The target was a peptidyl-prolyl cis-trans isomerase from Gammaproteobacteria.

Target sequence: MRLSTIVWELLSADVSEDDTFDYLDITSYQPEDSGILNSETLSVADLESIAADLRSADAASAGAAISALLAFDSFAIVETNLGTFKVELFPNVVPDTAGNFMTLSRRGYYDDLIFHRIVEGFVMQGGDPFANGTGGASMVDDPFGDEFDASLSNIQYSLAMANSGPNTNKSQFFVNLADNTNLDFDKSPLTSAHSVFGQVVEGQSVIDEIGLVEVGANNLPVSSVRMQSVTITRK

Starting binder: MSVIEIVLLYAIAFLQFNKKYRKKIKKFAEKQVKKLSKKEKKEFESLFKLLSLLSKDELKLLIYIYDKYSD

The predicted pose of the binder on its target:
């Protein structure tokens, strides 16, 4: 039975002839109008696979189907006062972590925040509204759990969540300036693991420049390195 | 109703401009959640979290996909 039929049967006693019923616009919905369906993002064959997973009795399969739609907005364009870099995000692999970053970005949470801690040859860290390592909130305000996948590692130019130990993710993140695979979920001590959720795919030279700025106390840049905007995009 | 169908009822309610219809769909969905087992409630919470990350256009596409293959 279609969801539209279930909802119509639920509401039919209350709907007058003159009512505009916005749910009915979904029944005339053309998926091509979404801008999601094209050869570069989501094919019709992909829709059939998503539908099969949604109808699975297994909640993990249904979760994978929802996460597949998140993958269409799989890039972040980070504009800084030192240049622009582009991050590929992995919401289909790490939906909680990548989804949190995407949601905060869409809300403008990162706009005008700085990279408040830059350690040459290690990391550049930002996403703290207090700019001192103590602040930030997740998209749901509370800390959220670590999210690891064997395909994702703290290699050079990857993005990972800063934390205060296991399961304390909020808004702070860092870009790896080198291979820091000792921060991975399968390396000792396991209490130092950081969830990877993205990879710089364009503007690595901007990252390298930022990583070499003059810093003062607590690795705070002498001249601020500011995220002017973080824009989530399909490509 | 399955867990995913209840999650999708919330998606449909979110897409409603009409507050009366939105409330009625949400109340019906809440009744369905109360019928879920303890395990199914945890599954619902997990799927609902993912749903909340989707844009309105992605929600519309998700509902379309589900309804197209309902038969």
């Amino acid at each position: 039975m279609r969801l539209s039929t279930i909802v119509w049967e639920l509401l039919s006693a209350d709907v007058s002839e003159d009512d505009t019923f916005d749910y009915l616009d979904i029944t005339s919905y053309q998926p091509e109008d979404s801008g999601i369906l094209n050869s570069e993002t989501l094919s019709v064959a992909d829709l059939e696979s998503i539908a099969a997973d949604l109808r699975s009795a297994d909640a993990a399969s249904a979760g994978a189907a929802i996460s597949a739609l998140l993958a269409f907005d799989s890039f972040a364009i980070v504009e800084t006062n030192l240049g622009t870099f582009k991050v590929e995000l992995f919401p289909n692999v790490v939906p909680d972590t990548a989804g949190n970053f995407m949601t905060l970005s869409r809300r403008g949470y990162y706009d005008d925040l700085i990279f408040h801690r830059i350690v040459e040859g290690f990391v550049m860290q930002g996403g703290d509204p207090f700019a001192n390592g103590t602040g930030g909130a997740s998209m749901v305000d509370d800390p959220f759990g670590d999210e690891f996948d064997a395909s994702l590692s703290n290699i050079q130019y990857s993005l990972a969540m800063a934390n205060s130990g296991p399961n304390t993710n909020k808004s702070q993140f860092f870009v790896n300036l080198a291979d820091n695979t000792n921060l991975d979920f399968d390396k000792s001590p396991l209490t130092s693991a950081h969830s990877v959720f993205g990879q710089v795919v364009e503007g690595q030279s901007v990252i390298d420049e930022i990583g070499l700025v003059e810093v003062g106390a607590n690795n705070l840049p002498v001249s601020s390195v500011r995220m002017q905007s973080v824009t989530i995009t399909r490509k | 109703m399955s867990v995913i169908e209840i999650v999708l009822l919330y998606a449909i309610a979110f897409l409603q401009f009409n507050k009366k219809y939105r409330k009625k769909i949400k109340k019906f969905a809440e009744k369905q959640v109360k019928k879920l087992s303890k395990k199914e409630k945890k599954e619902f919470e997990s799927l609902f979290k993912l749903l909340s990350l989707l844009s309105k256009d992605e929600l519309k596409l998700l509902i379309y996909i589900y309804d197209k293959y309902s038969d």

All structures and outcomes here were computed, and none was confirmed by experiment.

With L9->P + L15->A + Y21->N in place, predicted binding was about the same as for the baseline (the best design so far, here the starting binder). In helix 2, N21 kept the tyrosine's hydrogen bond to target D19 but lost its packing on L11, V15 and F21. In helix 1, P9 settled against target L3 and V7, while A15 only grazed R107. Gains and losses may have cancelled, and the swaps were dropped.

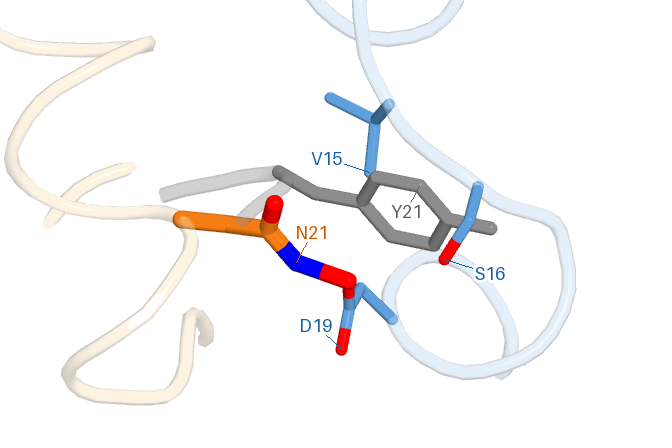
Y21->N near target V15, S16 and D19, with the old binder laid onto the new pose, the old side chain in gray, the new one in orange and target residues in blue. Each close-up shows one of several predicted models, with close polar atoms joined by dashes; the text follows the consensus of the predictions, so the two can differ.

The Y66->Q + D67->V variant, modelled on the target, seemed no different as a binder and was not kept. In helix 4, Y66 had lain against target L3, L54 and R55, and D67 had hydrogen-bonded to L3 and S4. Q66 only brushed the two leucines, and V67 found no lasting partner. That such losses cost so little suggests this end of the helix was not essential.

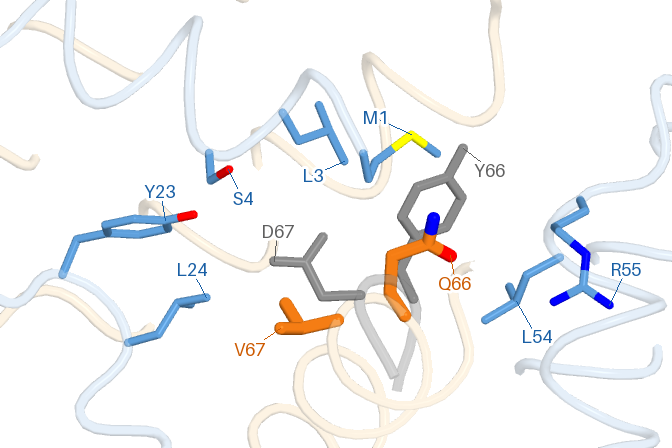
Y66->Q + D67->V with target L3, S4, L54 and R55.

For Q16->H + D67->Q, the predicted interface was worse than the baseline's, and the pair was discarded. The binder's loop residue Q16 had rested on target Y23, and D67 had bonded to the target's N-terminal end. The variant could not be placed reliably, so no new contacts explained the drop. Since valine had been tolerated at 67, losing the aspartate was probably not the whole cause.

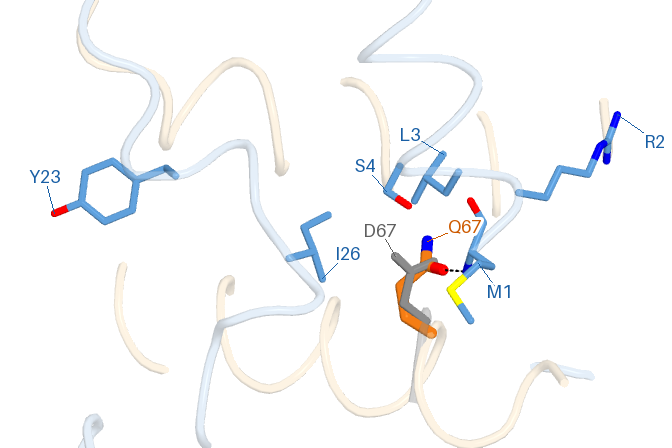
D67->Q with target R2, L3, S4 and I26.

L62->I + I63->T + Y66->R + Y69->N left the binder weaker in the prediction, with no dependable pose, and the baseline stood. All four sites were in helix 4. L62 had packed on target L54, I66 and L69, I63 on I26, Y66 on L3, L54 and R55, and Y69 on L47, E48 and A51. Three swaps made this largely hydrophobic face more polar, and an arginine at 66 might also have repelled target R55.

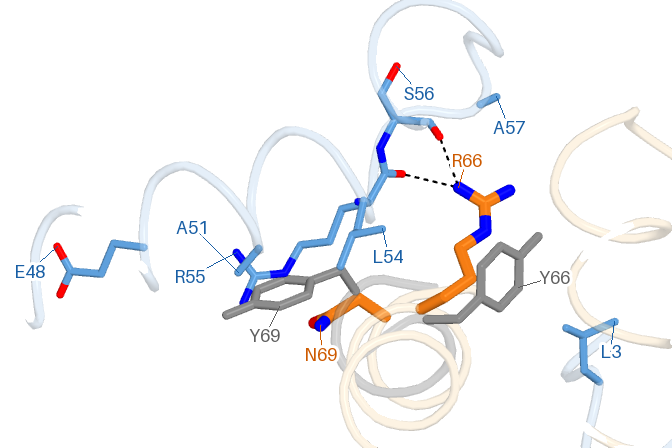
Y66->R + Y69->N with target L3, E48, A51, L54 and R55.

For I4->L + L53->V + L62->W, predicted affinity was far down, and the variant was rejected. Binder I4 had touched target L54, and L53 in helix 3 had reached target L70, G99 and M139. Valine may have been too short for that reach, and tryptophan too bulky for the site at 62. Without a trustworthy pose, both remained guesses.

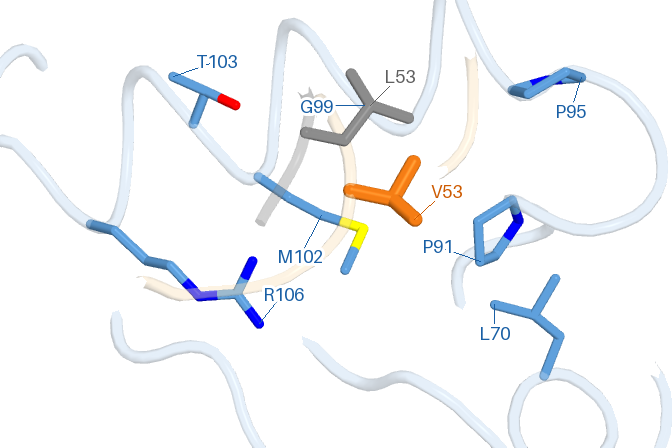
L53->V with target L70, P95, G99 and T103.

With K49->R + E58->Q in place, predicted binding was stronger, and this became the baseline. In helix 3, R49 preserved the lysine's salt bridge to target D96. In helix 4, E58 had sat close to the like charge of target D73, whereas neutral Q58 hydrogen-bonded to the backbone of target L69. Trading repulsion for a hydrogen bond was a plausible cause, though neither swap was tested alone.

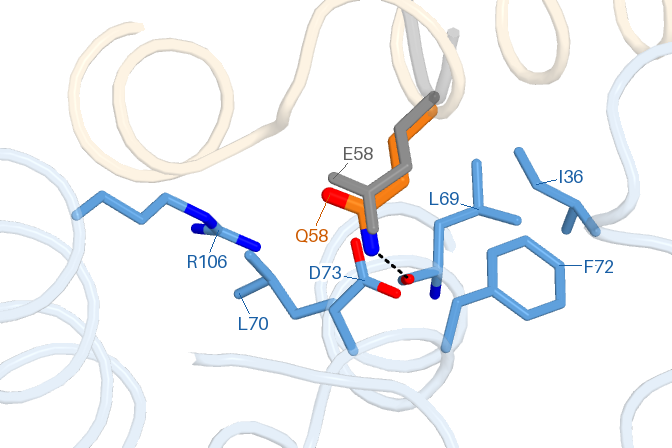
E58->Q with target L69, L70, F72 and D73.

The Y21->N + L51->Y + L62->E variant appeared a far weaker binder in the model, had no well-defined pose and was dropped. N21 had been tolerated before, and L51 in helix 3 had only skimmed target I66. E62, however, put a charge where leucine had nestled among target L54, I66 and L69. That made it the likeliest culprit, although the larger Y51 could have contributed.

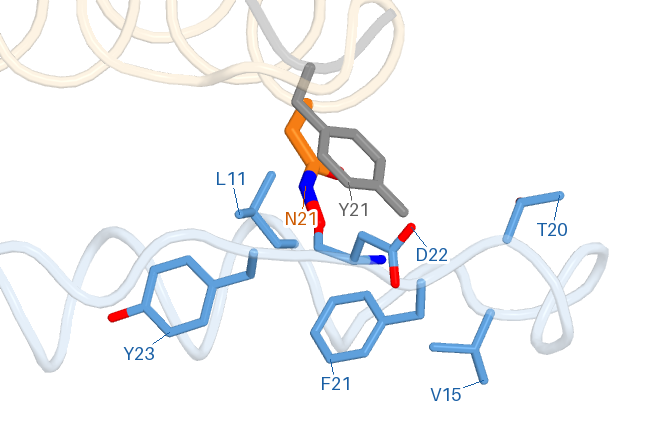
Y21->N with target L11, V15, F21 and Y23.

For Y21->N + D67->E, the predicted interface was about level with the baseline's, so neither swap was adopted. N21 held on to target L11 but lost V15 and F21. E67 kept the hydrogen bonds to the backbone of target L3 and S4, and added bonds to R2 and the S4 side chain. An acid suits the exposed backbone NH groups at the start of a helix, but any benefit may have been offset at 21.

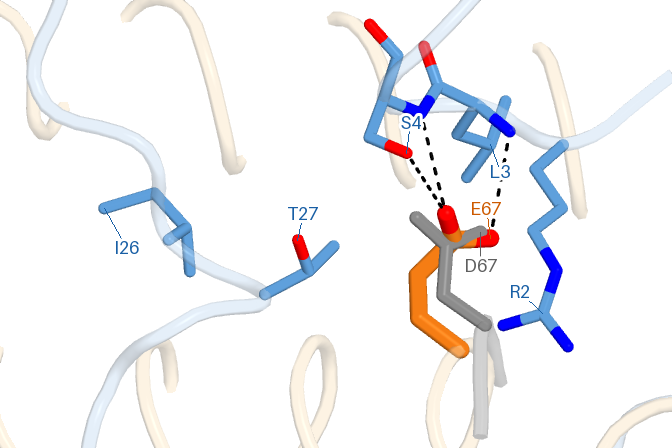
D67->E with target R2, L3, S4 and I26.

K60->R + Y66->F left the binder about equally good by prediction, and the baseline was retained. R60 lay against target Y29 as the lysine had. F66 reproduced the tyrosine's packing on target L3, L54 and R55, so the hydroxyl appeared dispensable.

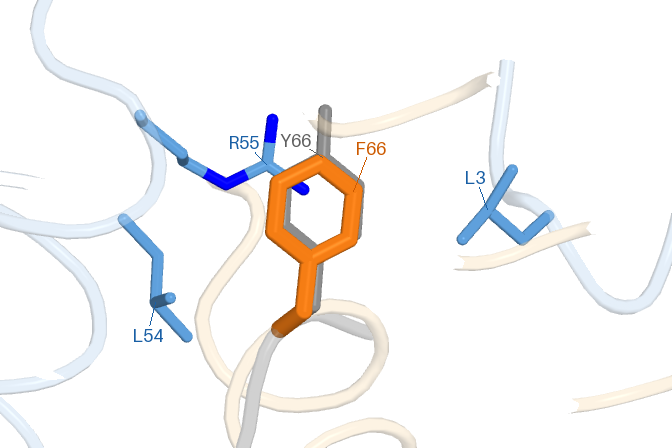
Y66->F with target L3, L54 and R55.

For Q16->E + Y21->N, predicted affinity was flat, and the pair was set aside. Q16 had made only glancing contact with target D22 and Y23, while E16 packed on Y23 and hydrogen-bonded to the L24 backbone. N21 again lost target V15 and F21, this time gaining a bond to the D22 backbone. The new polar contacts may simply have made up for the missing ring.

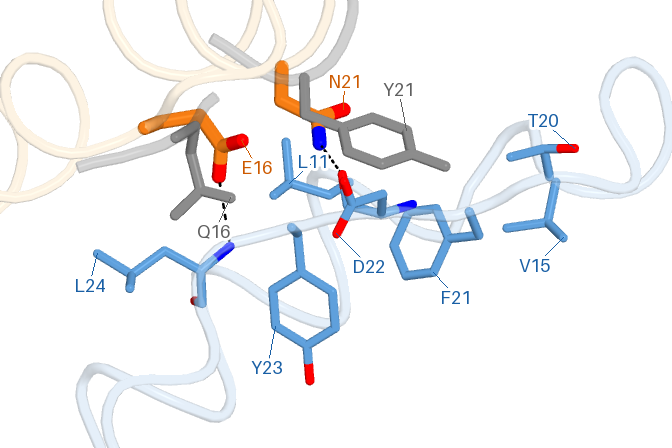
Q16->E + Y21->N with target L11, V15, F21, D22, Y23 and L24.

With K60->E + L61->R in place, predicted binding was weaker than for the baseline, which stayed. E60 still packed on target Y29 and added a hydrogen bond to it. L61 in helix 4 had lain against target I36 and L69, but R61 gave up both and came near the positive charge of target R234. Lost hydrophobic packing and new repulsion at 61 were the more probable explanation.

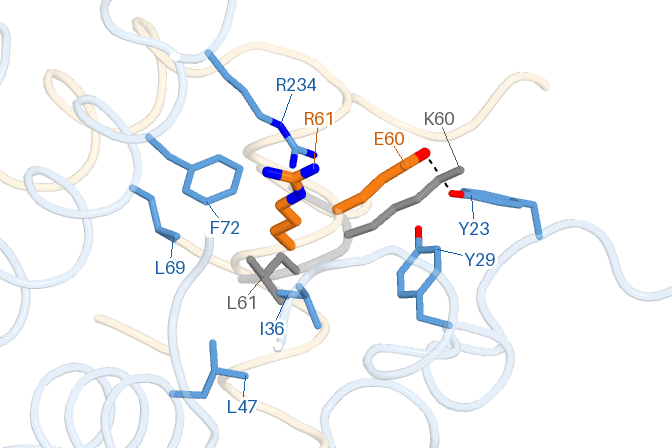
K60->E + L61->R with target Y29, I36, L69 and R234.

The L53->M + D67->E variant looked a stronger binder in the modelled complex and took over as the baseline. M53 kept the leucine's contacts with target L70, G99 and M139, and its longer, flexible chain also reached D96. E67 again bonded to target R2, L3 and S4. It had brought no net gain alongside N21, which hinted at a role for methionine but did not isolate one.

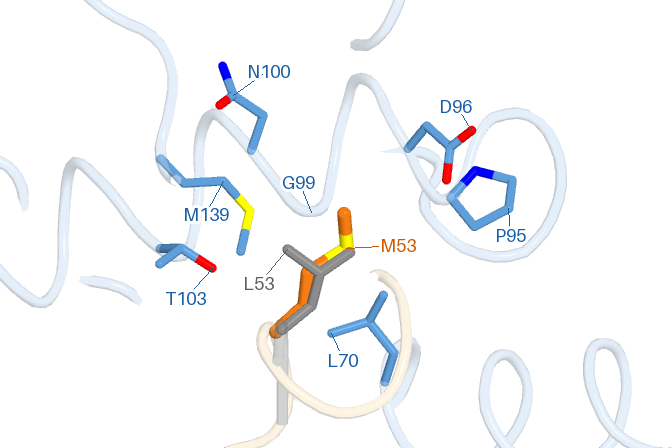
L53->M with target L70, D96, G99 and M139.

For E5->D + L8->V + F17->K + S70->G, the predicted interface was better than the baseline's, and all four swaps were carried forward. In helix 1, the shorter D5 and V8 both stayed on target L3. Loop residue F17 had lacked a stable partner, whereas K17 lay against target D22, and G70 remained at the fringe near target R55. Replacing an idle aromatic with a lysine beside an acid may have helped, but the credit could not be divided.

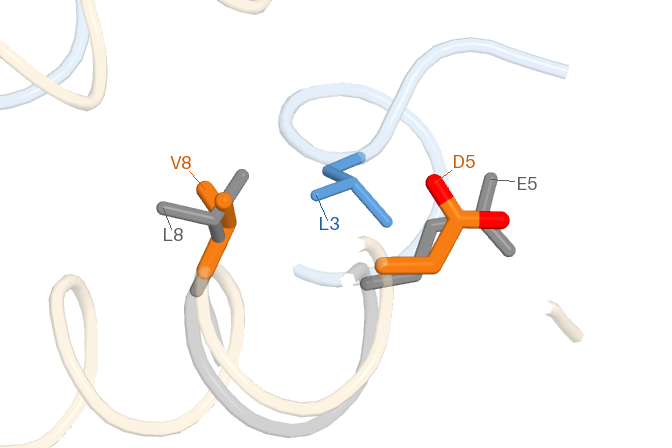
E5->D + L8->V with target L3.

M53->H + D57->I left a binder predicted to be weaker, and was not kept. H53 touched the same target residues as methionine: L70, D96, G99 and M139. In helix 4, D57 had hardly met target Y29, while I57 packed on I36, and binder E67 lost its bond to the target's S4 backbone. The contacts did little to explain the decline, though a rigid, polar ring may have fitted the site at 53 less well.

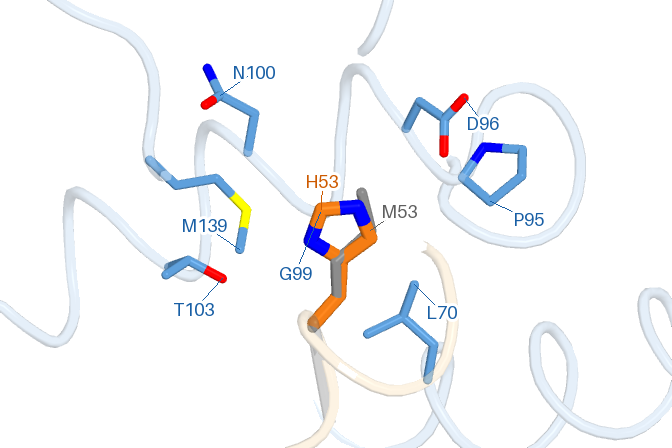
M53->H with target L70, D96, G99 and M139.

For Y66->D + E67->T, predicted affinity was essentially unchanged, as was the baseline. D66 lost target L3, kept L54 and formed a salt bridge with R55, as did binder D5. T67 gave up all the bonds to target R2, L3 and S4. The salt bridges may have compensated, although the earlier Q66 and V67 pair had also been tolerated without them.

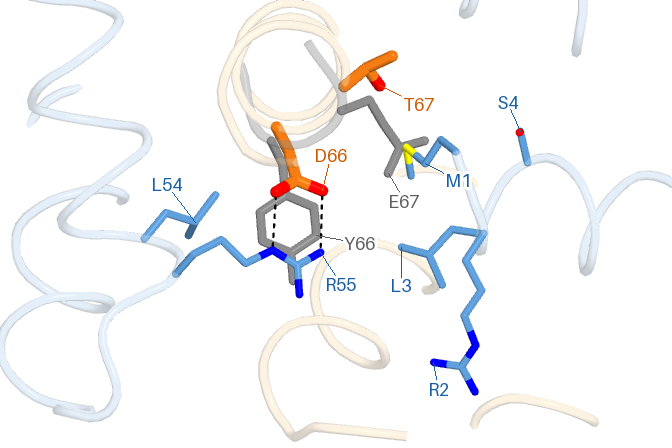
Y66->D + E67->T with target R2, L3, S4, L54 and R55.

With R22->E + S46->K + L51->Q in place, predicted binding was stronger, and the variant became the baseline. Position 22 in helix 2 and position 46 in helix 3 had no consistent target contact before or after, and Q51 only grazed target I66, like the leucine. Elsewhere, binder N18 and Y21 gained hydrogen bonds to target D22, and binder D57 met S34, while Q58 lost its packing on L69. Any effect was presumably indirect, since the swapped residues' own contacts did not account for it.

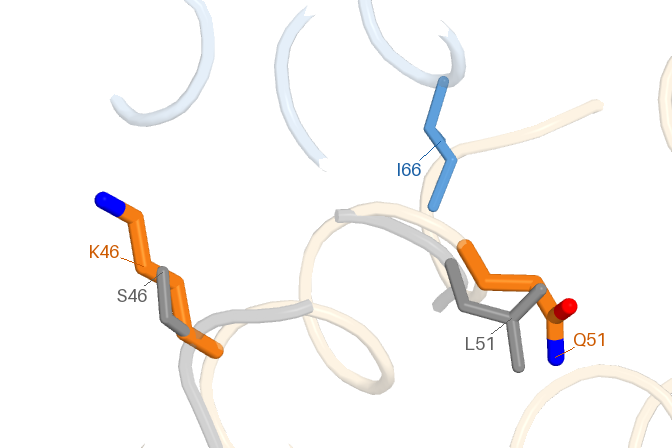
S46->K + L51->Q with target I66.

That variant was the best overall, and was predicted to bind far better than the starting design, with a confidently modelled interface. It carried E5->D + L8->V + F17->K + R22->E + S46->K + K49->R + L51->Q + L53->M + E58->Q + D67->E + S70->G.

Final binder: MSVIDIVVLYAIAFLQKNKKYEKKIKKFAEKQVKKLSKKEKKEFEKLFRLQSMLSKDQLKLLIYIYEKYGD

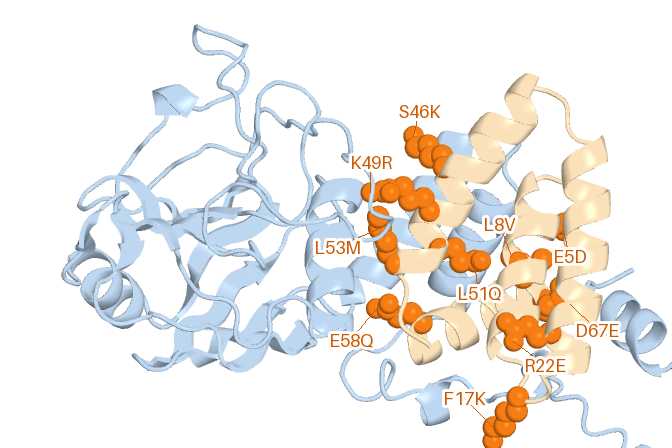
The whole final complex, with the target in pale blue, the binder in pale orange and side chains that differ from the start as orange spheres.

Overall, the predictions favored a hydrophobic face on binder helices 3 and 4. Binder L50, M53, L54, L61, L62 and I65 covered the target surface formed by I36, L47, I50, L54, I66, L69 and L70. Leucine looked safest at 61 and 62, since every variant that replaced either fared worse, though always with other swaps present. Position 53 did best with methionine and also worked with leucine. On a second patch, binder I12, I25 and F28 lay against target L3, I6, V7, L10 and L11, but these positions were never varied.

Around the rim, the predictions favored a positive residue at binder 49 facing target D96, and a neutral hydrogen-bonding residue at 58 beside target D73. The best design also had lysine at 17, which had arrived next to target D22, and glutamate at 67 against target R2, L3 and S4. Binder positions 21, 60, 66 and 67 each accepted quite different side chains in at least some combinations. The predictions argued against a charge at 61 or 62, a bulky ring at 62, valine or histidine at 53, and making several of helix 4's packing residues polar at once.